# Redesigning a minibinder against elongation factor P

The target is elongation factor P, or a domain of it: MISVTDLRPGTKVKMDGGLWECVEYQHQKLGRGGAKVVAKFKNLETGATVERTFNSGEKLEDIYVETRELQYLYPEGEEMVFMDLETYEQFAVPRSRVVGAEFFKEGMTALGDMYEGQPIKVTPPTVVELKVVDTPPGVRGDTVSGGSKPATLETGAVVQVPLFVEPGEVIKVDTRTGEYVGRA

The starting design is a minibinder of 68 residues: GEEERRRRARREAAQLVRWWREYQEYRAERGNEEAISFPEFLREQNGGQLPKASPEMREKFAEFLREQ

Modelled complex:
């Protein structure tokens, strides 16, 4: 338990049936009601943001979230199986908890946000290298698309690529935006 | 020296790959619900201790997974 007056950006709490991180904090005085704390929180699992106002005497349940390196092993139904690289523990993680799940290839290292020994969010490397398995021929003269075309990657993800990209090439993809950033 | 460290990392990675394969067979024979965890399996194979993972061993194991 922590006092709301101890909230700082980065403070993690359990509230409203969810896990949250404080991203903004300020004192606010409103009339004769005394000091208030206004804070914005980001949900650690969904990324949604909310704003909450507290009286300065209120308390919240603080939590601990640890970042661990995980290695992607294989898919298992609607889950993705990861392994902690130090403990060798394996985790079957729902795809909904995996950021950019479509960009994962076996053997990739990822970062797991761990709460009570379980990954609540898994994040891929910012840039990954993936093979193009299908893309249409790049025909000069298509002015509507602006000189790009869809490419299907070995993971099943579809990204826009320059017209010169051919099937079989390995490309670099920014996993945050889903954008082509270069050839490998 | 450096060559000895690389050779040790290769041997350690090869051993981890063998244990991983053996674990998959073990789990398949007993069913997932009856199988011990992979860390527990490793401790049984390695004198009660988990193998230490060097950066080189982690990279070699990642290469193995990519080749599967």
């Amino acid at each position: 338990m922590i006092s709301v007056t101890d909230l700082r950006p980065g403070t993690k709490v359990k509230m409203d049936g969810g896990l949250w991180e404080c991203v903004e904090y300020q004192h606010q005085k409103l009339g004769r009601g005394g000091a208030k704390v206004v804070a914005k929180f980001k949900n650690l699992e969904t990324g949604a943001t909310v704003e909450r106002t507290f009286n300065s005497g209120e308390k919240l349940e603080d939590i601990y979230v640890e970042t661990r390196e995980l290695q992607y092993l294989y898919p298992e139904g609607e889950e993705m199986v990861f392994m902690d690289l130090e403990t060798y523990e394996q985790f079957a993680v729902p795809r909904s908890r995996v950021v950019g799940a479509e960009f994962f290839k076996e053997g990739m290292t990822a970062l797991g946000d761990m709460y009570e020994g379980q990954p609540i969010k898994v994040t891929p490397p910012t840039v990954v290298e993936l093979k193009v398995v299908d893309t249409p021929p790049g025909v000069r003269g298509d002015t509507v698309s602006g000189g790009s075309k869809p490419a299907t990657l070995e993971t099943g993800a579809v990204v826009q690529v320059p017209l010169f990209v051919e099937p079989g090439e390995v490309i670099k993809v920014d996993t945050r935006t889903g954008e082509y950033v270069g050839r490998a | 020296g450096e060559e000895e460290r690389r050779r040790r990392a290769r041997r350690e990675a090869a051993q981890l790959v063998r244990w991983w394969r053996e674990y998959q067979e073990y789990r398949a024979e007993r069913g997932n619900e009856e199988a011990i965890s992979f860390p527990e399996f490793l401790r049984e194979q390695n004198g009660g201790q988990l193998p230490k993972a060097s950066p080189e061993m982690r990279e070699k194991f990642a290469e193995f997974l990519r080749e599967q």

The target site consists mainly of strand residues, including Gln71, Leu73, Tyr74, Met83, Tyr88 and Gln90, bordered by loop residues such as Leu85 and Lys105 to Glu106. The binder meets it with three helices and a loop, gathering Leu16, Phe38, Pro39, Leu42, Leu50 and Pro51 around the target's Tyr88.

None of these binders has been made or assayed, and all structures and binding outcomes are computed. Each trial applies swaps to the best design so far, the incumbent, and is compared with it.

## Trial 1: E12L/R58V

With E12L/R58V, predicted binding is far weaker. Glu12, in the binder's first helix, has no steady target contact, whereas Arg58, in the third, forms salt bridges with the target's Glu69 and Glu86 and lies against Leu85. Valine cannot supply that charge pairing, a possible cost, but the variant has no reliable pose and the swaps cannot be separated. The starting design remains the incumbent.

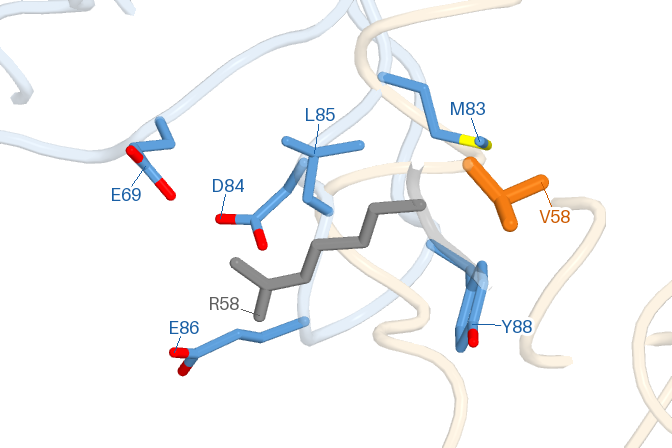
R58V overlaid on the earlier pose near target Glu69, Leu85 and Glu86, with the old side chain gray, the new orange and target residues blue. Only one of the repeated predictions is pictured each time, with dashes for its possible hydrogen bonds; the text counts only contacts that most of the models share.

## Trial 2: F38Y/P39F

F38Y/P39F comes out far behind in the prediction. In the binder's second helix, Phe38 rests on the target's Met83 and Tyr88, and Pro39 on Tyr88 and Glu89. An added hydroxyl and a bulky new ring may crowd this patch, although no dependable pose emerges to show it. Neither swap is kept.

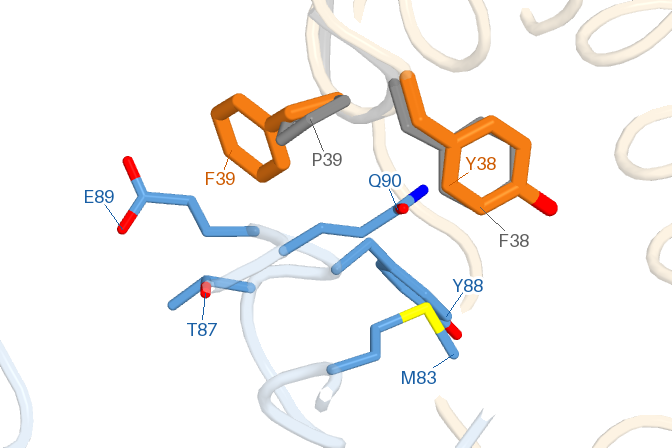
F38Y/P39F superposed on the earlier pose, with target Met83, Tyr88 and Glu89.

## Trial 3: L16F/L50M/R58D

L16F/L50M/R58D makes predicted binding much weaker. The binder's Leu16 and loop residue Leu50 both contact the target's Tyr88, and Leu50 also reaches Thr87. Aspartate at 58 would put a negative charge where arginine paired with two target glutamates. Repulsion is plausible, but the pose is uncertain and any of the swaps could contribute. The incumbent stands.

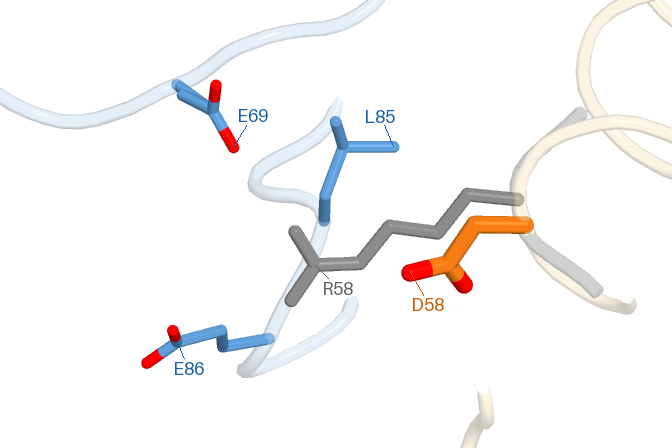
R58D laid onto the earlier pose beside target Glu69, Leu85 and Glu86.

## Trial 4: L42T/R66K

The L42T/R66K variant falls far behind in the prediction. The binder's Leu42 sits against the target's Tyr88, and Arg66, late in the third helix, against Lys105. Lysine preserves the charge, while threonine offers an aromatic ring less nonpolar surface than leucine. That loss may matter, but the variant cannot be placed with confidence, and it is discarded.

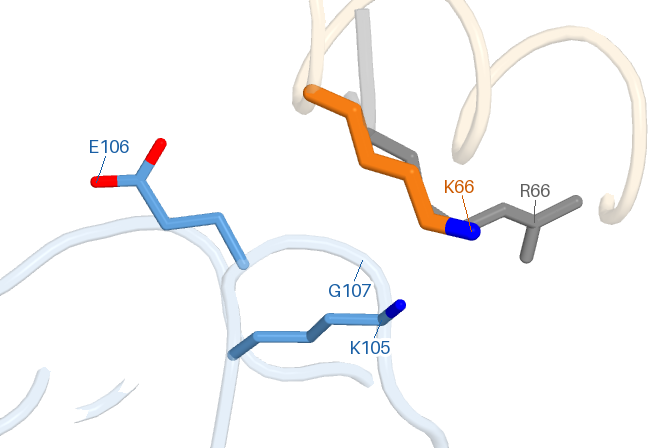
R66K near target Lys105, Glu106 and Gly107.

## Trial 5: F38L/F61T

For F38L/F61T, predicted binding is again far weaker. The binder's Phe38 and Phe61 converge on the target's Met83 from different helices. Methionine packs well against aromatic rings, so removing both may leave it poorly covered. No trustworthy pose is available to check this, and both phenylalanines stay.

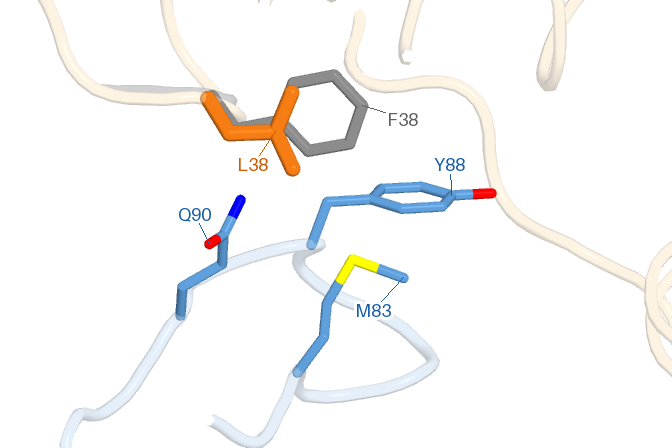
F38L overlaid on the earlier pose, with target Met83, Tyr88 and Gln90.

## Trial 6: F38E/A62S

F38E/A62S trails the incumbent by a wide margin in the prediction. Glutamate would bring a charge to the ring's place beside the target's Met83 and Tyr88, and serine a hydroxyl to where the binder's Ala62 meets Gly107. Burying the charge seems the likelier penalty, though the pose is unresolved and neither swap is isolated. Both are dropped.

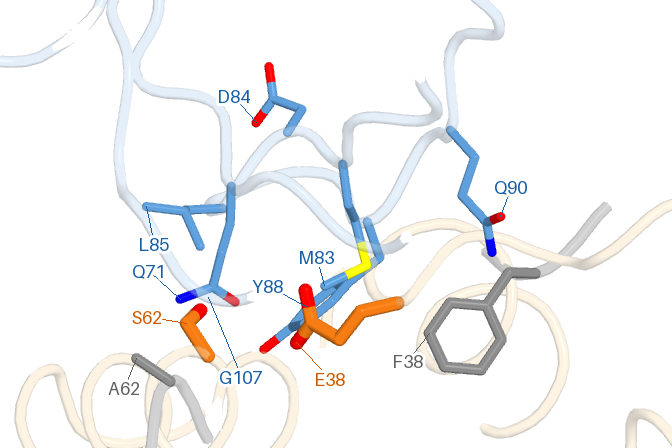
F38E/A62S superposed on the earlier pose near target Met83, Tyr88 and Gly107.

## Trial 7: Q24M/R58L

With Q24M/R58L, predicted binding is weaker. In the first helix, Met24 settles against the target's Tyr74, which Gln24 only grazed, and the binder's Arg27 gains a salt bridge to Glu76. Leu58 keeps the contact with Leu85 but gives up the salt bridges to Glu69 and Glu86. The gains apparently fail to cover that loss, and the incumbent is unchanged.

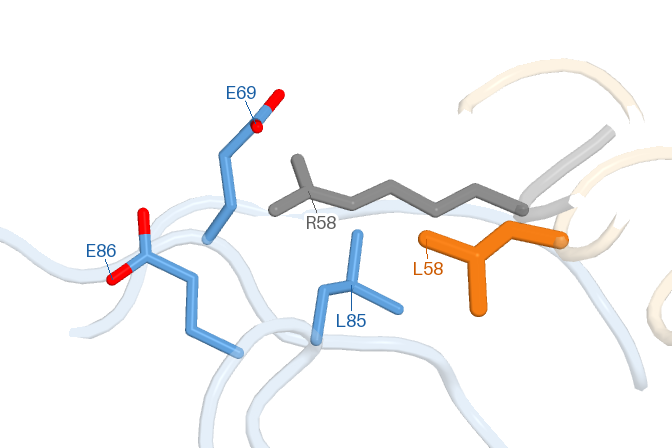
R58L beside target Glu69, Leu85 and Glu86.

## Trial 8: A53S/R58V

A53S/R58V comes out ahead in the prediction. The binder's Ala53, in a loop, only brushed the target's Leu85 and Tyr88, whereas Ser53 hydrogen-bonds to the Leu85 backbone. Val58 loses the salt bridges but still packs against Leu85, and its backbone hydrogen-bonds to Gln71. Further along, the binder's Arg66 gains packing and a hydrogen bond at Glu106, while Leu65 leaves Gln71 and Gly107.

The salt bridges are therefore dispensable in this setting. Since R58V also appeared in trial 1, the serine may be what makes the difference, but that comparison also involves E12L. Both swaps enter the new incumbent.

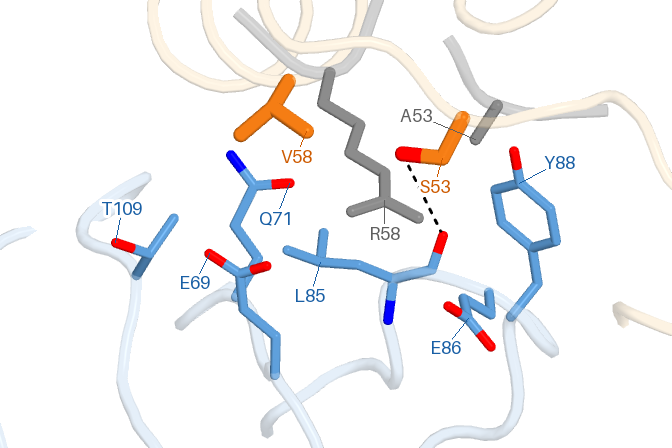
A53S/R58V with target Glu69, Gln71, Leu85 and Glu86.

## Trial 9: L50M/A62N

L50M/A62N leaves predicted binding far weaker. Methionine replaces a branched contact with the target's Thr87 and Tyr88 by a more flexible chain, and asparagine adds polar bulk where the binder's Ala62 lies against Gly107. Either could disturb a close fit, but no reliable pose distinguishes them. Neither is carried forward.

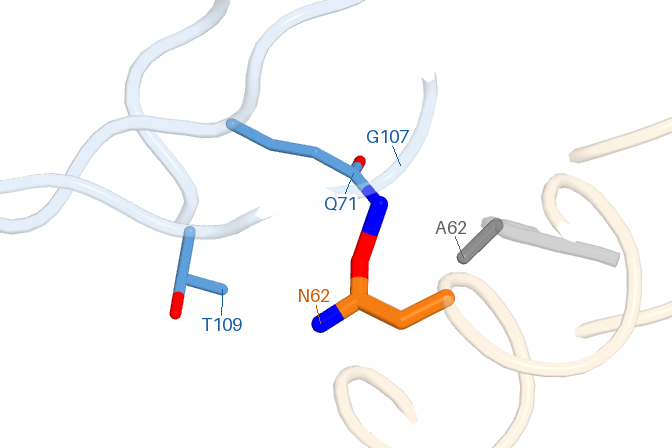
A62N near target Gln71, Gly107 and Thr109.

## Trial 10: G1S/W20L

With G1S/W20L, predicted binding is stronger. The binder's first residue makes no lasting target contact in either form. Trp20, in the first helix, spanned the target's Leu73, Tyr74 and Gln90, while Leu20 touches only Leu73. However, the binder's Gln24 now packs against Tyr74, Phe38 against Gln90 and Phe61 against Gln71. The smaller side chain may let its neighbors settle closer, though W20L is not tested alone. This variant becomes the incumbent.

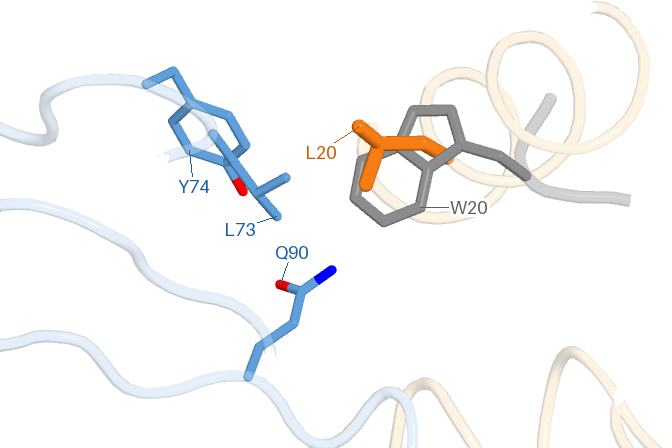
W20L with target Leu73, Tyr74 and Gln90.

## Trial 11: V58F/A62V

V58F/A62V comes out behind in the prediction. Phe58 reaches the target's Tyr88 as well as Leu85, Val62 still meets Gly107, and the binder's Tyr23 gains contact with Gln90. Yet the hydrogen bonds from position 58 to Gln71 and from Ser53 to Leu85 both disappear. The added bulk may displace these polar contacts, and the incumbent is retained.

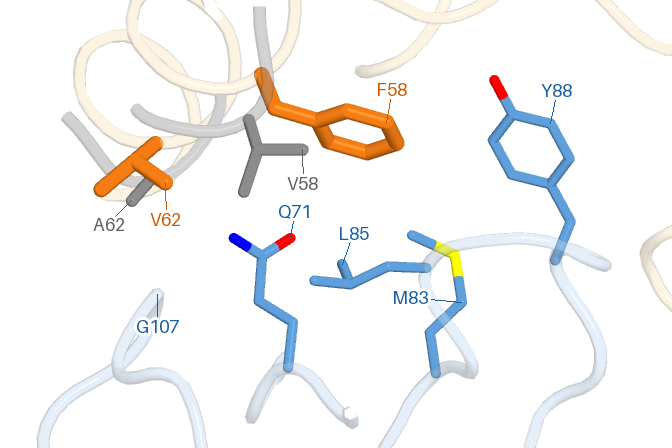
V58F/A62V among target Gln71, Leu85, Tyr88 and Gly107.

## Trial 12: E12L/Q15R/K60F

For E12L/Q15R/K60F, predicted binding is stronger. Binder positions 12 and 15, in the first helix, and 60, in the third, have no steady target contact before or after. The one gain is the binder's Tyr23 packing against the target's Gln90, so the contacts leave the result largely unexplained. E12L, part of the losing pair in trial 1, is evidently tolerated here. All three swaps join the incumbent.

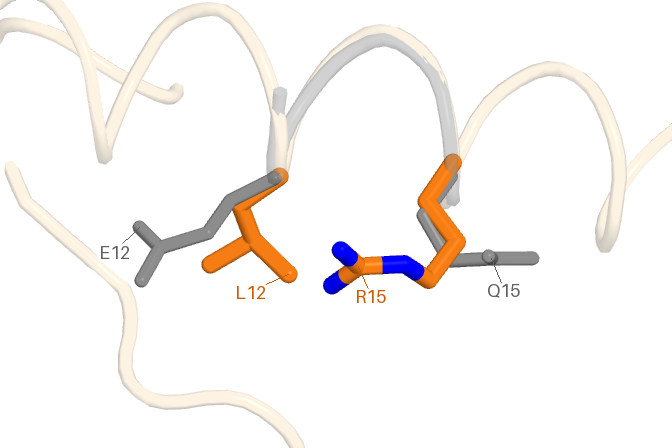
E12L and Q15R, with no target residue near enough to be drawn.

## Trial 13: L16Q/R27N/V58T

L16Q/R27N/V58T gives weaker predicted binding. Gln16 scarcely reaches the target's Tyr88, and Asn27 loses the salt bridge that the incumbent's Arg27 makes with Glu76. Thr58, similar to valine in shape but more polar, keeps the backbone hydrogen bond to Gln71 but no longer packs against Leu85. The binder's Tyr23 also leaves Gln90. A new hydrogen bond from its Gln24 to Tyr74 seems too little compensation, and the swaps are dropped.

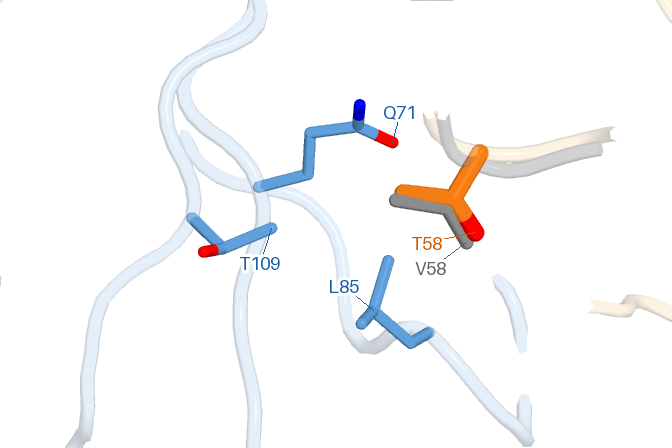
V58T near target Gln71, Leu85 and Thr109.

## Trial 14: L16F/R21M/V58Q

The L16F/R21M/V58Q variant lands far behind in the prediction. Phe16 contacts the target's Met83 as well as Tyr88, and the binder's Gln24 hydrogen-bonds to Tyr74, although Met21 loses arginine's marginal contact there. Gln58 only skims Gln71 and Leu85. In the binder's loop, Pro51 stops packing against Tyr88 and Ser53 loses its bond to Leu85. Larger side chains at 16 or 58 may unseat this loop. The incumbent stays.

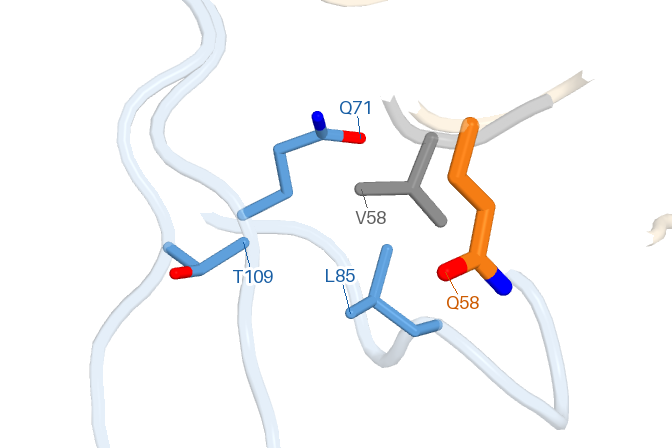
V58Q beside target Gln71, Leu85 and Thr109.

## Trial 15: P51Y/R66W

With P51Y/R66W, predicted binding is much weaker. The binder's Pro51 packs against the target's Tyr88 and hydrogen-bonds to it through the backbone, so tyrosine may reshape a useful loop. Tryptophan at 66 removes a positive charge near Lys105, but also the arginine that bonds to the Glu106 backbone. Without a dependable pose these explanations remain tentative, and neither swap is kept.

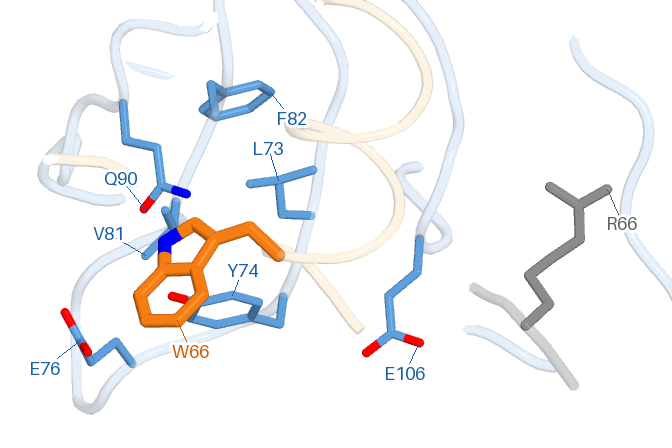
R66W laid onto the earlier pose, with target residues including Leu73, Tyr74, Glu76 and Glu106.

## The final design

The best design comes from trial 12 and carries G1S/E12L/Q15R/W20L/A53S/R58V/K60F. Its predicted binding is far stronger than that of the starting design, and its interface is modelled with confidence.

Its sequence is: SEEERRRRARRLAARLVRWLREYQEYRAERGNEEAISFPEFLREQNGGQLPKSSPEMVEFFAEFLREQ

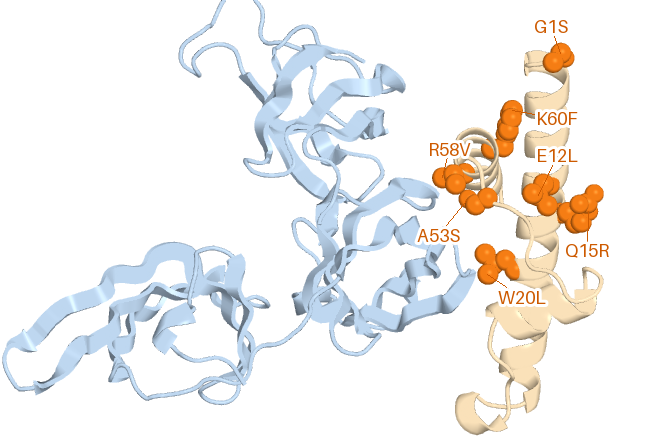
The final complex, with the target pale blue, the binder pale orange and side chains that differ from the start as orange spheres.

## What the target asks of a binder

The predictions favor a close nonpolar enclosure of the target's Tyr88, supplied by binder Leu16, Phe38, Pro39, Leu42, Leu50, Pro51 and Met57. They also favor phenylalanines at 38 and 61 over Met83, with Leu20, Phe61 and Leu65 covering Leu73. Near the target's Leu85, the preferred combination is a small hydrogen-bond donor at 53 and a compact hydrophobic residue at 58, as in Ser53 and Val58. Binder Ala62 fits against Gly107, Tyr23 and Gln24 cover Gln90 and Tyr74, and arginines at 27 and 66 reach Glu76 and the Glu106 backbone.

The predictions disfavor variants that change the residues around Tyr88, remove the rings over Met83, enlarge position 62, or put bulky, polar or acidic replacements at 58. Because every trial combines swaps, these preferences describe combinations more securely than single residues.